Biochemist: The target is a putative transmembrane protein from Pseudomonadota, possibly just one domain of it: MHTHTFTHPILPERKVRTGFHWSALVFGTLWAFSEGLIAQGGRLAGVDAIAALLVTLDRNATPEVTVAATGLFFVKNVYCGIRASDWLEDALRQAGYRRIP

The starting antibody Fv, numbered sequentially along each chain, is: VH: DVQLVESGGGLVQPGGSRKLSCAASGFNFSDSTMHWVRQAPEMGLEWVAYILPGTGAPYYGDTVKGRFTISRDNPKNTLFLQMTSLRSEDTAMYYCARTYVDYDKGGTLSVYWGQGTSVTVSS VL: NIMLTQSPSSLAVSAGERVTMSCKSTQSLLNSRINKNYLAWYQQKPGQSPKLLIYWASIRDSGVPDRFTGSGSGTDFTLTINSVQPEDLAVYYCHQSYDSYTFGGGTKLEIK

The predicted pose of the binder on its target:
Amino acid sequence: MHTHTFTHPILPERKVRTGFHWSALVFGTLWAFSEGLIAQGGRLAGVDAIAALLVTLDRNATPEVTVAATGLFFVKNVYCGIRASDWLEDALRQAGYRRIP
Amino acid sequence: DVQLVESGGGLVQPGGSRKLSCAASGFNFSDSTMHWVRQAPEMGLEWVAYILPGTGAPYYGDTVKGRFTISRDNPKNTLFLQMTSLRSEDTAMYYCARTYVDYDKGGTLSVYWGQGTSVTVSS
Amino acid sequence: NIMLTQSPSSLAVSAGERVTMSCKSTQSLLNSRINKNYLAWYQQKPGQSPKLLIYWASIRDSGVPDRFTGSGSGTDFTLTINSVQPEDLAVYYCHQSYDSYTFGGGTKLEIK
């Protein structure tokens, strides 16, 4: 759809798609690592670990625990979809890029 | 002190392979764009490849695309260039370079080069 | 494919003289939305690695003496040294980042 264009003094222009990233929703933590977003990926993996631990410790297979863990995972992935463009743009700024107005 | 030390060069036969390394120190390697640039004997400069920080996205010059692979190992502060299907025209001094934009100085650009490592492709 | 042609290939001048050298591109390097040309100039002294002088055609890098001036736009670019110093002995390369990377063939500057 729409993109933001980034310029650099000696590197070629780069573009970032604006808005919600459906690939980040679908793949979540894996998407973050595949994009090289290591800090975000680590935090997301931490959330995944908490969700997994909740289910693992629930010996009674409590439906409320299962729903909570699934909800946490889904909300985390929606968060990825919402924040993806900002994280990708920040990565370009880290590389010395600036957005063209 | 920024320091870039290239290694892994030498004599290689046409069609052969070689892996170059660049050991970096004195700066935050994981935040820097890293480059390979080559210069054939008594010839001009040619940009070979660069790799962005963050995403690690690699980019290649047309003459090496498909044959060379740039990569980085951030924990070891090391940049690599894997060269395959080498040709006589790949004979050059290979430089490692670092670029960084210093946002604290209004986006000032800093470019630093290593001393180079020589690769000779000859039968 | 963007090609850069530098001229002259070499020149010799006395210290204190004004020097100009040219870099011509096979296509425009101008991004008209930001009015920036994706052209840089590098200096390579004998036995040394290259050093960035100018980026965006006219902006001097930090620490570059103001005797170095970049000018031009589109396809025609010029590096000017207003009063050449003995330490300016080098090969000067132009470089484009509009699409991939290419360097010009270089201009060798000698001091008489």

Structural biologist: All the structures and binding outcomes here are computed predictions, not measurements.

Biochemist: With H: and L: marking the heavy and light chains, and target residues unprefixed, what does H:p.Thr55Leu/H:p.Val101Ile do?

Structural biologist: The pair is predicted to be harmless. In CDR-H2, H:Thr55 only grazes the target, while leucine reaches Ile38. In CDR-H3, isoleucine keeps the contacts of H:Val101 with His8 and Gly96 and adds Pro9. The extra hydrophobic contact brings no clear benefit, so the starting design remains the parent sequence.

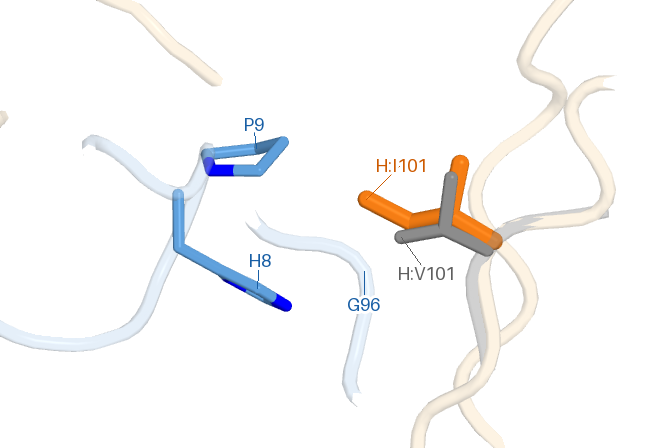
H:p.Val101Ile beside His8, Pro9 and Gly96, with the old side chain gray, the new one orange and target residues blue. These views use one predicted model apiece and draw its polar contacts as dashes; only those that persist from model to model count as bonds in the text.

Biochemist: What about H:p.Leu52Asn/L:p.Tyr55Asp?

Structural biologist: That is predicted to be very harmful. In the parent, H:Leu52 rests against Ala95 and the framework residue L:Tyr55 against Pro9. The variant cannot be placed reliably on the target. Putting polar or charged groups against these nonpolar partners is a plausible cause, though either mutation could be responsible.

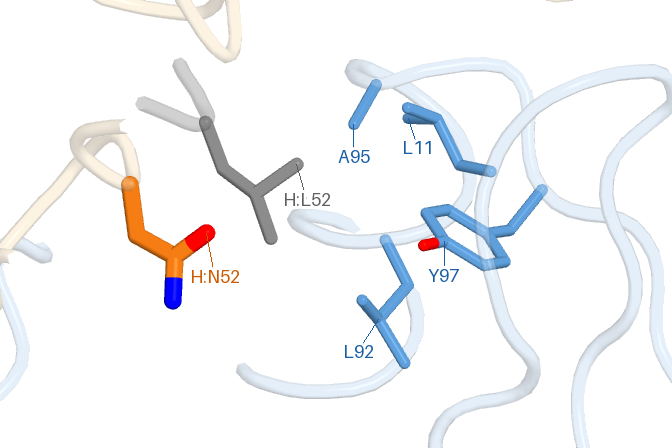
H:p.Leu52Asn overlaid on the parent's pose, near Leu11, Leu92, Ala95 and Tyr97.

Biochemist: How does L:p.Tyr101Leu fare?

Structural biologist: It is predicted to be helpful and enters the parent sequence. This CDR-L3 tyrosine hydrogen-bonds to the Ile10 backbone and touches Ile10, Leu11 and Pro12. Leucine keeps only Leu11 and Pro12. Elsewhere, H:Tyr103 gains a hydrogen bond to the Tyr97 backbone, while H:Val101 loses His8. I infer that a smaller aliphatic side chain suits this nonpolar stretch well enough to outweigh the lost bond.

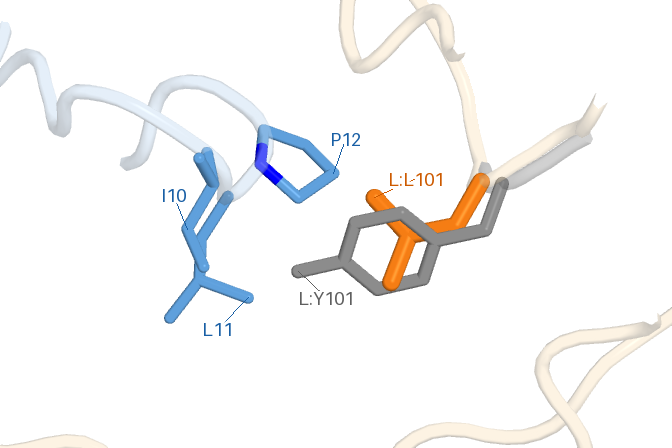
L:p.Tyr101Leu with Ile10, Leu11 and Pro12.

Biochemist: And H:p.Tyr103His/L:p.Lys36Arg?

Structural biologist: Together they are predicted to be harmless, and neither is kept. H:Tyr103, in CDR-H3, hydrogen-bonds to the backbones of Arg93 and Tyr97 and lies against Arg93, Gly96 and Arg98. Histidine retains just the Arg93 bond and the Gly96 contact, while H:Val101 regains His8. In CDR-L1, L:Lys36 has no stable partner, and arginine merely brushes Thr7.

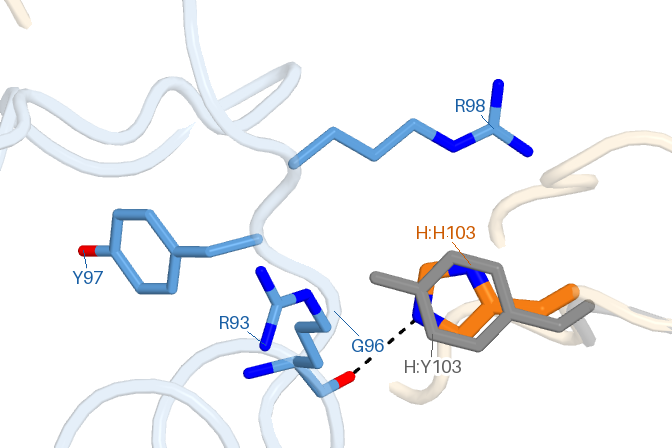
H:p.Tyr103His with Arg93, Gly96, Tyr97 and Arg98.

Biochemist: What happens with L:p.Lys36Arg/L:p.Ser100Gly?

Structural biologist: This round is predicted to be neutral too. Arginine again only skims Thr7, and position 100 of CDR-L3 hardly reaches Pro12 as either serine or glycine. Contacts of H:Thr55 with Glu35 and H:Leu109 with Ile10 drop out without evident cost. The parent stays.

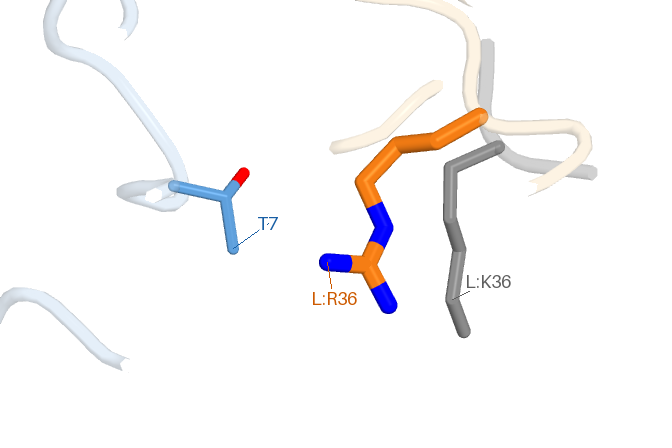
L:p.Lys36Arg near Thr7.

Biochemist: What comes of L:p.His95Lys/L:p.Ser97Thr?

Structural biologist: Both together are predicted to be harmless, leaving the parent in place. These are CDR-L3 positions. Lysine, like L:His95, is only marginally in touch with Ile10. Threonine sits against Ile10 and Leu11 just as L:Ser97 does, so there seems to be room for an extra methyl group.

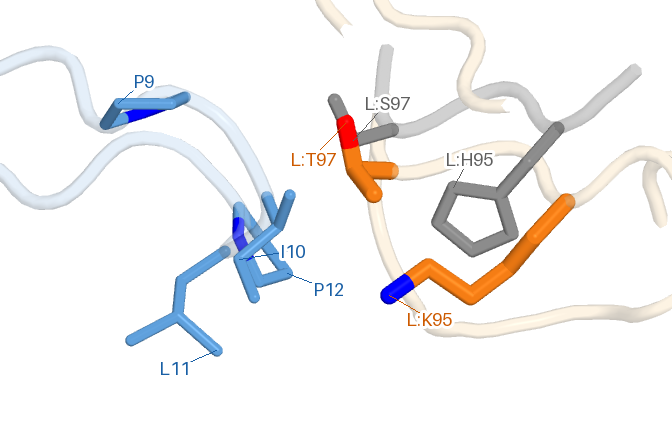
L:p.Ser97Thr and L:p.His95Lys beside Pro9, Ile10, Leu11 and Pro12.

Biochemist: And L:p.Ser100Gly by itself?

Structural biologist: Alone, it is predicted to be harmless and is not adopted. The faint contact with Pro12 persists, suggesting that the serine hydroxyl contributes little.

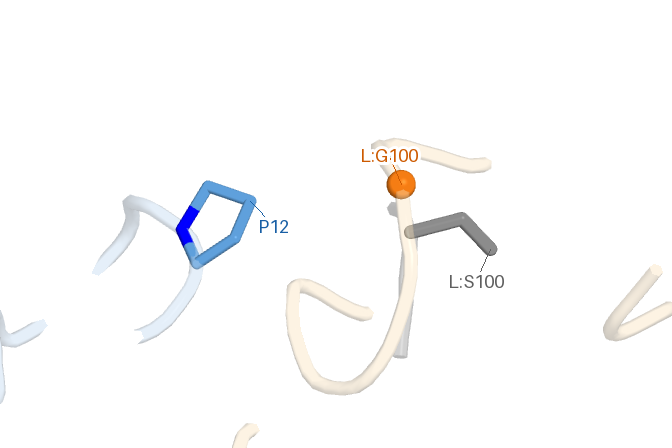
L:p.Ser100Gly near Pro12.

Biochemist: How about H:p.Tyr50Lys/L:p.Ser100Leu?

Structural biologist: The combination is predicted to be severely harmful. H:Tyr50, in CDR-H2, normally covers Leu11 and Pro12 and hydrogen-bonds to Arg14, whereas L:Ser100 is peripheral. No dependable binding arrangement emerges for the variant. I suspect the lysine, which removes an aromatic surface and brings positive charge near Arg14, but the leucine cannot be cleared.

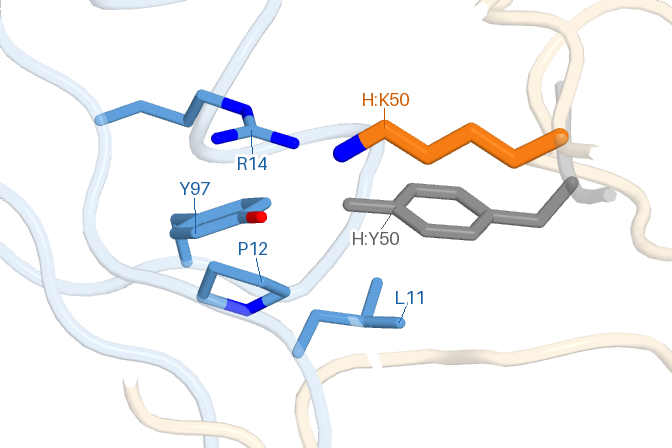
H:p.Tyr50Lys superimposed on the parent's pose, with Leu11, Pro12, Arg14 and Tyr97.

Biochemist: What is the effect of H:p.Asp31Asn/H:p.Gly107Ala?

Structural biologist: The effect is predicted to be neutral, so the parent stands. Asparagine preserves the hydrogen bond from H:Asp31, in CDR-H1, to Gln94, which suggests that the charge is dispensable. Neither glycine nor alanine at H:107 engages the target steadily, though H:Val101 picks up Pro9.

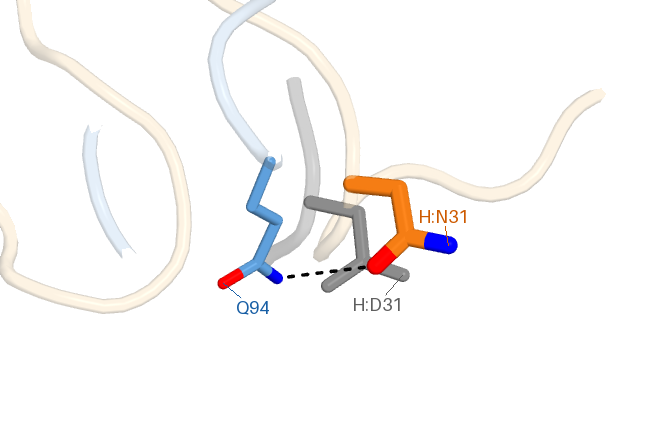
H:p.Asp31Asn beside Gln94.

Biochemist: And H:p.Tyr59Ile/L:p.Ile34Met?

Structural biologist: This pair is predicted to be harmful. H:Tyr59, in CDR-H2, lies along Arg14 and hydrogen-bonds to it, while isoleucine scarcely reaches it. In CDR-L1, methionine keeps the contact of L:Ile34 with Ile100 and adds Thr7. H:Val101 gains His8 and Pro9, and H:Thr55 loses Glu35. The weakened Arg14 contact might matter, but this round cannot separate the mutations.

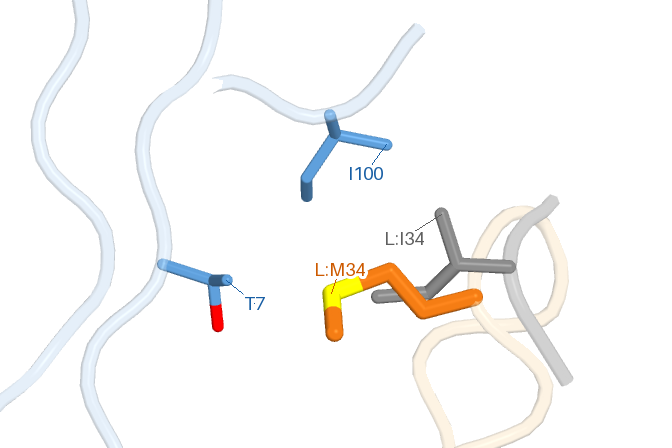
L:p.Ile34Met with Thr7 and Ile100.

Biochemist: What does L:p.Lys36Arg do alone?

Structural biologist: It is predicted to be harmless and is left out. Arginine keeps the positive charge and comes only fleetingly near Thr7, as expected at the rim of an interface.

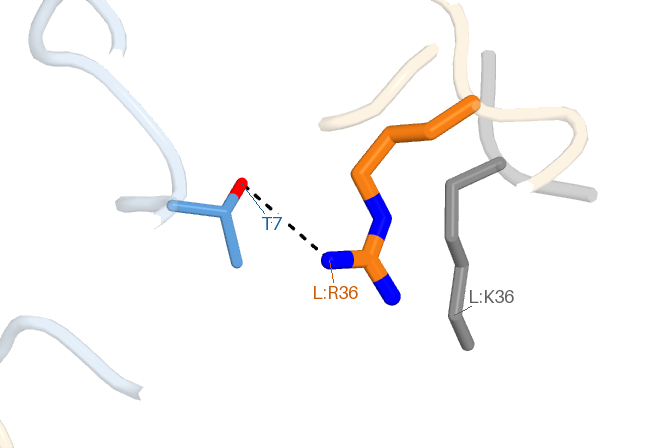
L:p.Lys36Arg and the target's Thr7.

Biochemist: What about H:p.Tyr59Trp/H:p.Tyr103Val?

Structural biologist: These are predicted to be harmless, and the parent is unchanged. Yet tryptophan gives up Arg14, and valine abandons the Arg93 to Arg98 segment, backbone hydrogen bonds included. H:His35 gains Leu11 and H:Thr55 loses Glu35. The contacts do not explain the outcome. It does suggest that neither tyrosine is essential, and that losing Arg14 contact is not enough to explain the earlier H:p.Tyr59Ile/L:p.Ile34Met result.

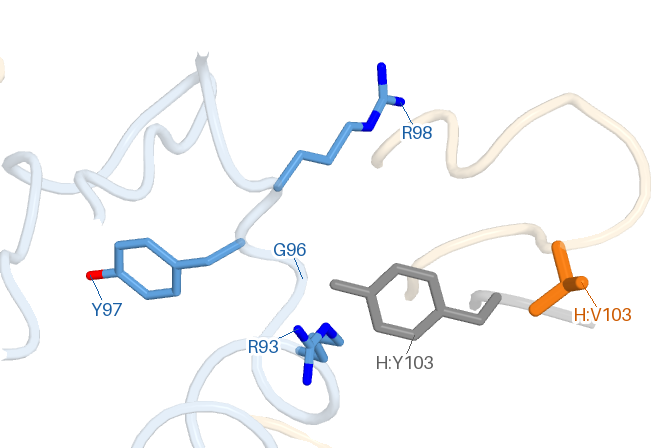
H:p.Tyr103Val near Arg93, Gly96, Tyr97 and Arg98.

Biochemist: How does H:p.Pro58Ala/H:p.Tyr103His turn out?

Structural biologist: It is predicted to be helpful, and both mutations join the parent sequence. Position H:58 makes no lasting target contact before or after. This time histidine keeps the tyrosine's backbone hydrogen bonds to Arg93 and Tyr97, and still touches Gly96 and Arg98. H:Val101 gains His8 and Pro9, while H:Thr55 loses Glu35. Removing proline may let CDR-H2 settle differently, but neither mutation appears alone, so the credit belongs to the pair.

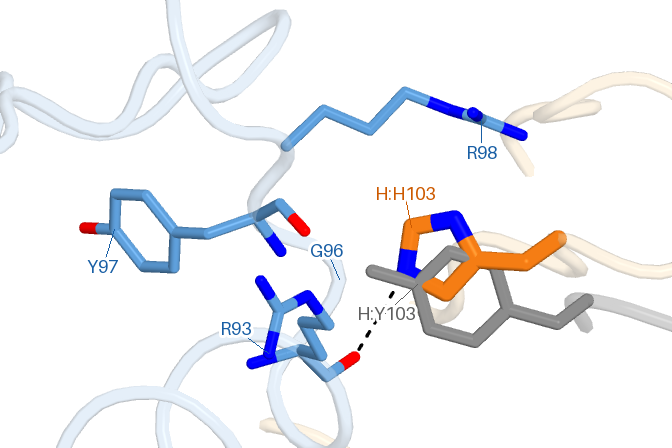
H:p.Tyr103His alongside Arg93, Gly96, Tyr97 and Arg98.

Biochemist: And L:p.Trp56Phe?

Structural biologist: That mutation is predicted to be harmless, though it is not carried forward. Phenylalanine meets His8 and Pro9 just as the CDR-L2 tryptophan does. Aromatic rings stack well against proline, and the smaller ring apparently suffices.

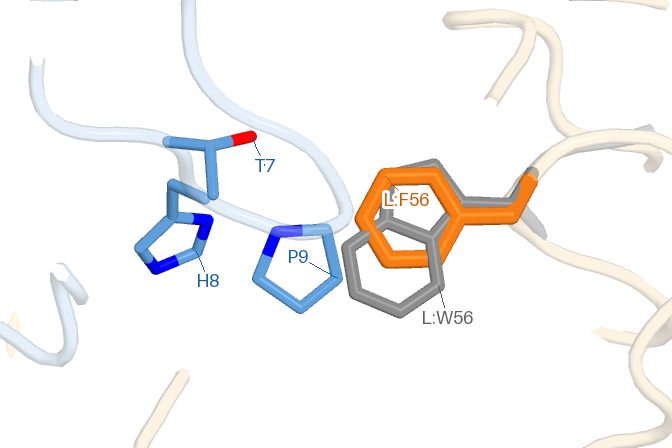
L:p.Trp56Phe with Thr7, His8 and Pro9.

Biochemist: What follows from H:p.Thr33Gly/L:p.Ile34Val?

Structural biologist: This round is predicted to be strongly harmful. Glycine removes the CDR-H1 contact between H:Thr33 and Leu11, and valine keeps Ile100 but loses Thr7. The interface also shifts: H:Leu52 leaves Ala95, and H:Val101 leaves His8 and Pro9. New contacts of H:His35 with Leu11, H:Leu109 with His8 and L:Leu52 with Ile10 do not compensate. Shrinking both side chains probably loosens the fit, but their shares are unknown.

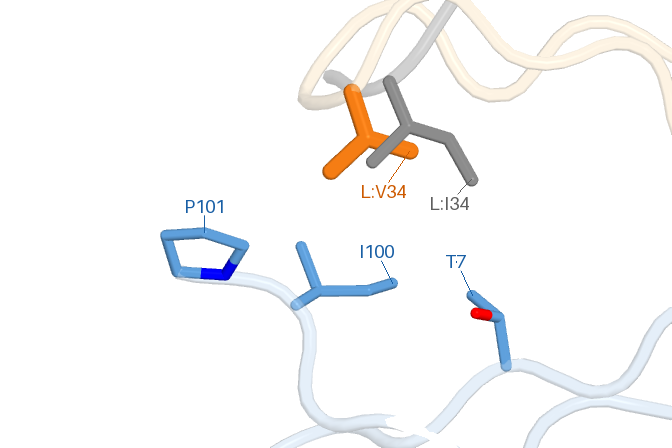
L:p.Ile34Val near Thr7, Ile100 and Pro101.

Biochemist: What about H:p.Pro53Asn?

Structural biologist: On its own it is predicted to be harmful. H:Pro53, in CDR-H2, rests on Ala95 in a target helix. Asparagine keeps that contact and adds hydrogen bonds to the Gln94 and Ala95 backbones, and H:His35 gains Leu11. However, H:Asp31 loses its bond to Gln94, H:Thr99 loses Ile10, and H:Val101 loses His8. Proline's rigidity may hold the loop in a shape that supports those other contacts.

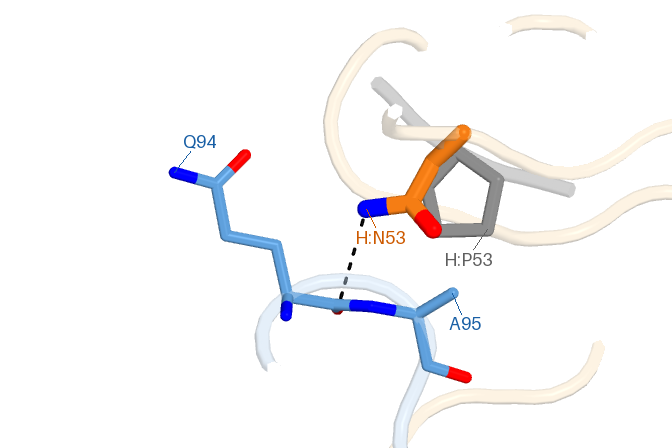
H:p.Pro53Asn beside Gln94 and Ala95.

Biochemist: And H:p.Ser30Tyr/L:p.Ser100Lys?

Structural biologist: The two are predicted to be harmless, and the parent is retained. Tyrosine in CDR-H1 only grazes Gln94, and lysine only grazes Pro12, like the serines they replace. Since L:100 accepts a long side chain here, the lysine at H:50 looks more likely to blame in the round with H:p.Tyr50Lys.

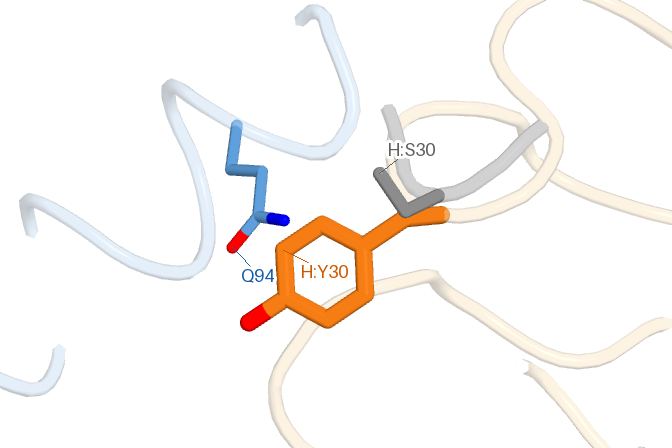
H:p.Ser30Tyr near Gln94.

Biochemist: What does L:p.Trp56Phe/L:p.Ser97Leu give?

Structural biologist: It is predicted to be highly harmful. In the parent, L:Trp56 meets His8 and Pro9, and L:Ser97 nestles against Ile10 and Leu11, but the variant has no trustworthy placement. Phenylalanine alone is tolerated in this same parent, which points to the leucine. A site that accepts serine or threonine is probably too tight for it.

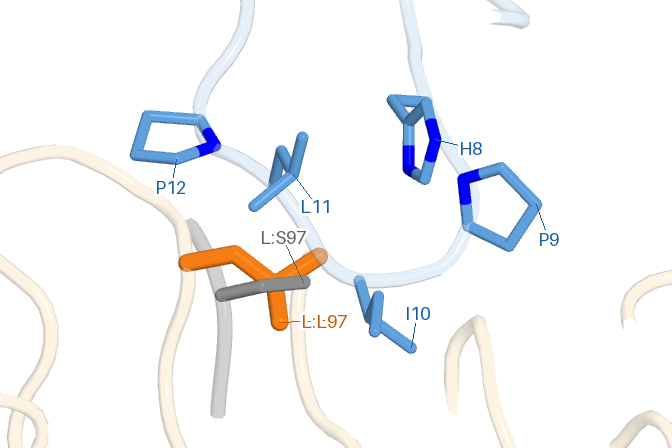
L:p.Ser97Leu laid onto the parent's pose, with His8, Pro9, Ile10, Leu11 and Pro12.

Biochemist: Which design is best overall?

Structural biologist: The one carrying H:p.Pro58Ala/H:p.Tyr103His/L:p.Tyr101Leu is predicted to be far better than the start, although its modelled interface is only moderately certain. Its sequence is: VH: DVQLVESGGGLVQPGGSRKLSCAASGFNFSDSTMHWVRQAPEMGLEWVAYILPGTGAAYYGDTVKGRFTISRDNPKNTLFLQMTSLRSEDTAMYYCARTYVDHDKGGTLSVYWGQGTSVTVSS VL: NIMLTQSPSSLAVSAGERVTMSCKSTQSLLNSRINKNYLAWYQQKPGQSPKLLIYWASIRDSGVPDRFTGSGSGTDFTLTINSVQPEDLAVYYCHQSYDSLTFGGGTKLEIK

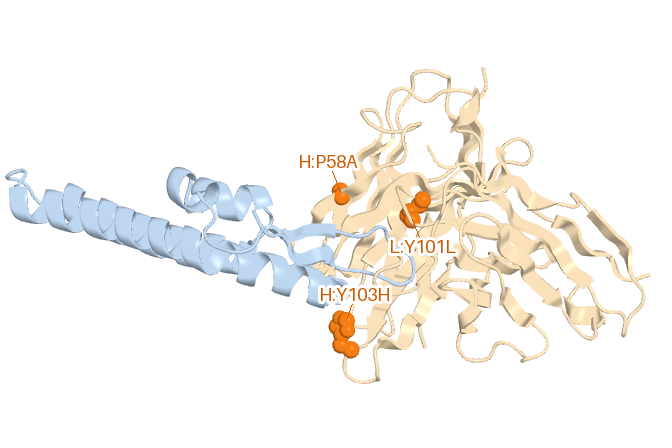
The final complex, with the target pale blue, the binder pale orange and side chains that differ from the start as orange spheres.

Biochemist: So what does this target want from a binder?

Structural biologist: The predictions favor a close, largely nonpolar fit around the loop from His8 to Pro12. That means aromatic rings at L:55 and L:56 for Pro9, a small side chain at L:97, and leucine rather than tyrosine at L:101. H:Thr33, H:Tyr50, H:Thr99, H:Val101 and H:Leu109 complete that surface. Polar partners line its edge, with H:Tyr50 bonding to Arg14, and L:Asn31 and L:Tyr38 to Glu13, though those light-chain positions are untested.

At the helix, the predictions favor keeping H:Leu52 and H:Pro53 against Ala95 and a hydrogen-bonding side chain at H:31 for Gln94. Histidine at H:103, reaching the backbone of Arg93 and Tyr97, is favored in combination with alanine at H:58. Rim positions such as H:30, L:36 and L:100 offer little gain.

They argue against bulk at L:97 and against trading H:Pro53 for new hydrogen bonds. On the evidence of paired mutations only, they also discourage putting charged or small polar groups in place of H:Tyr50, H:Leu52 or L:Tyr55, and shrinking H:Thr33 and L:Ile34 together.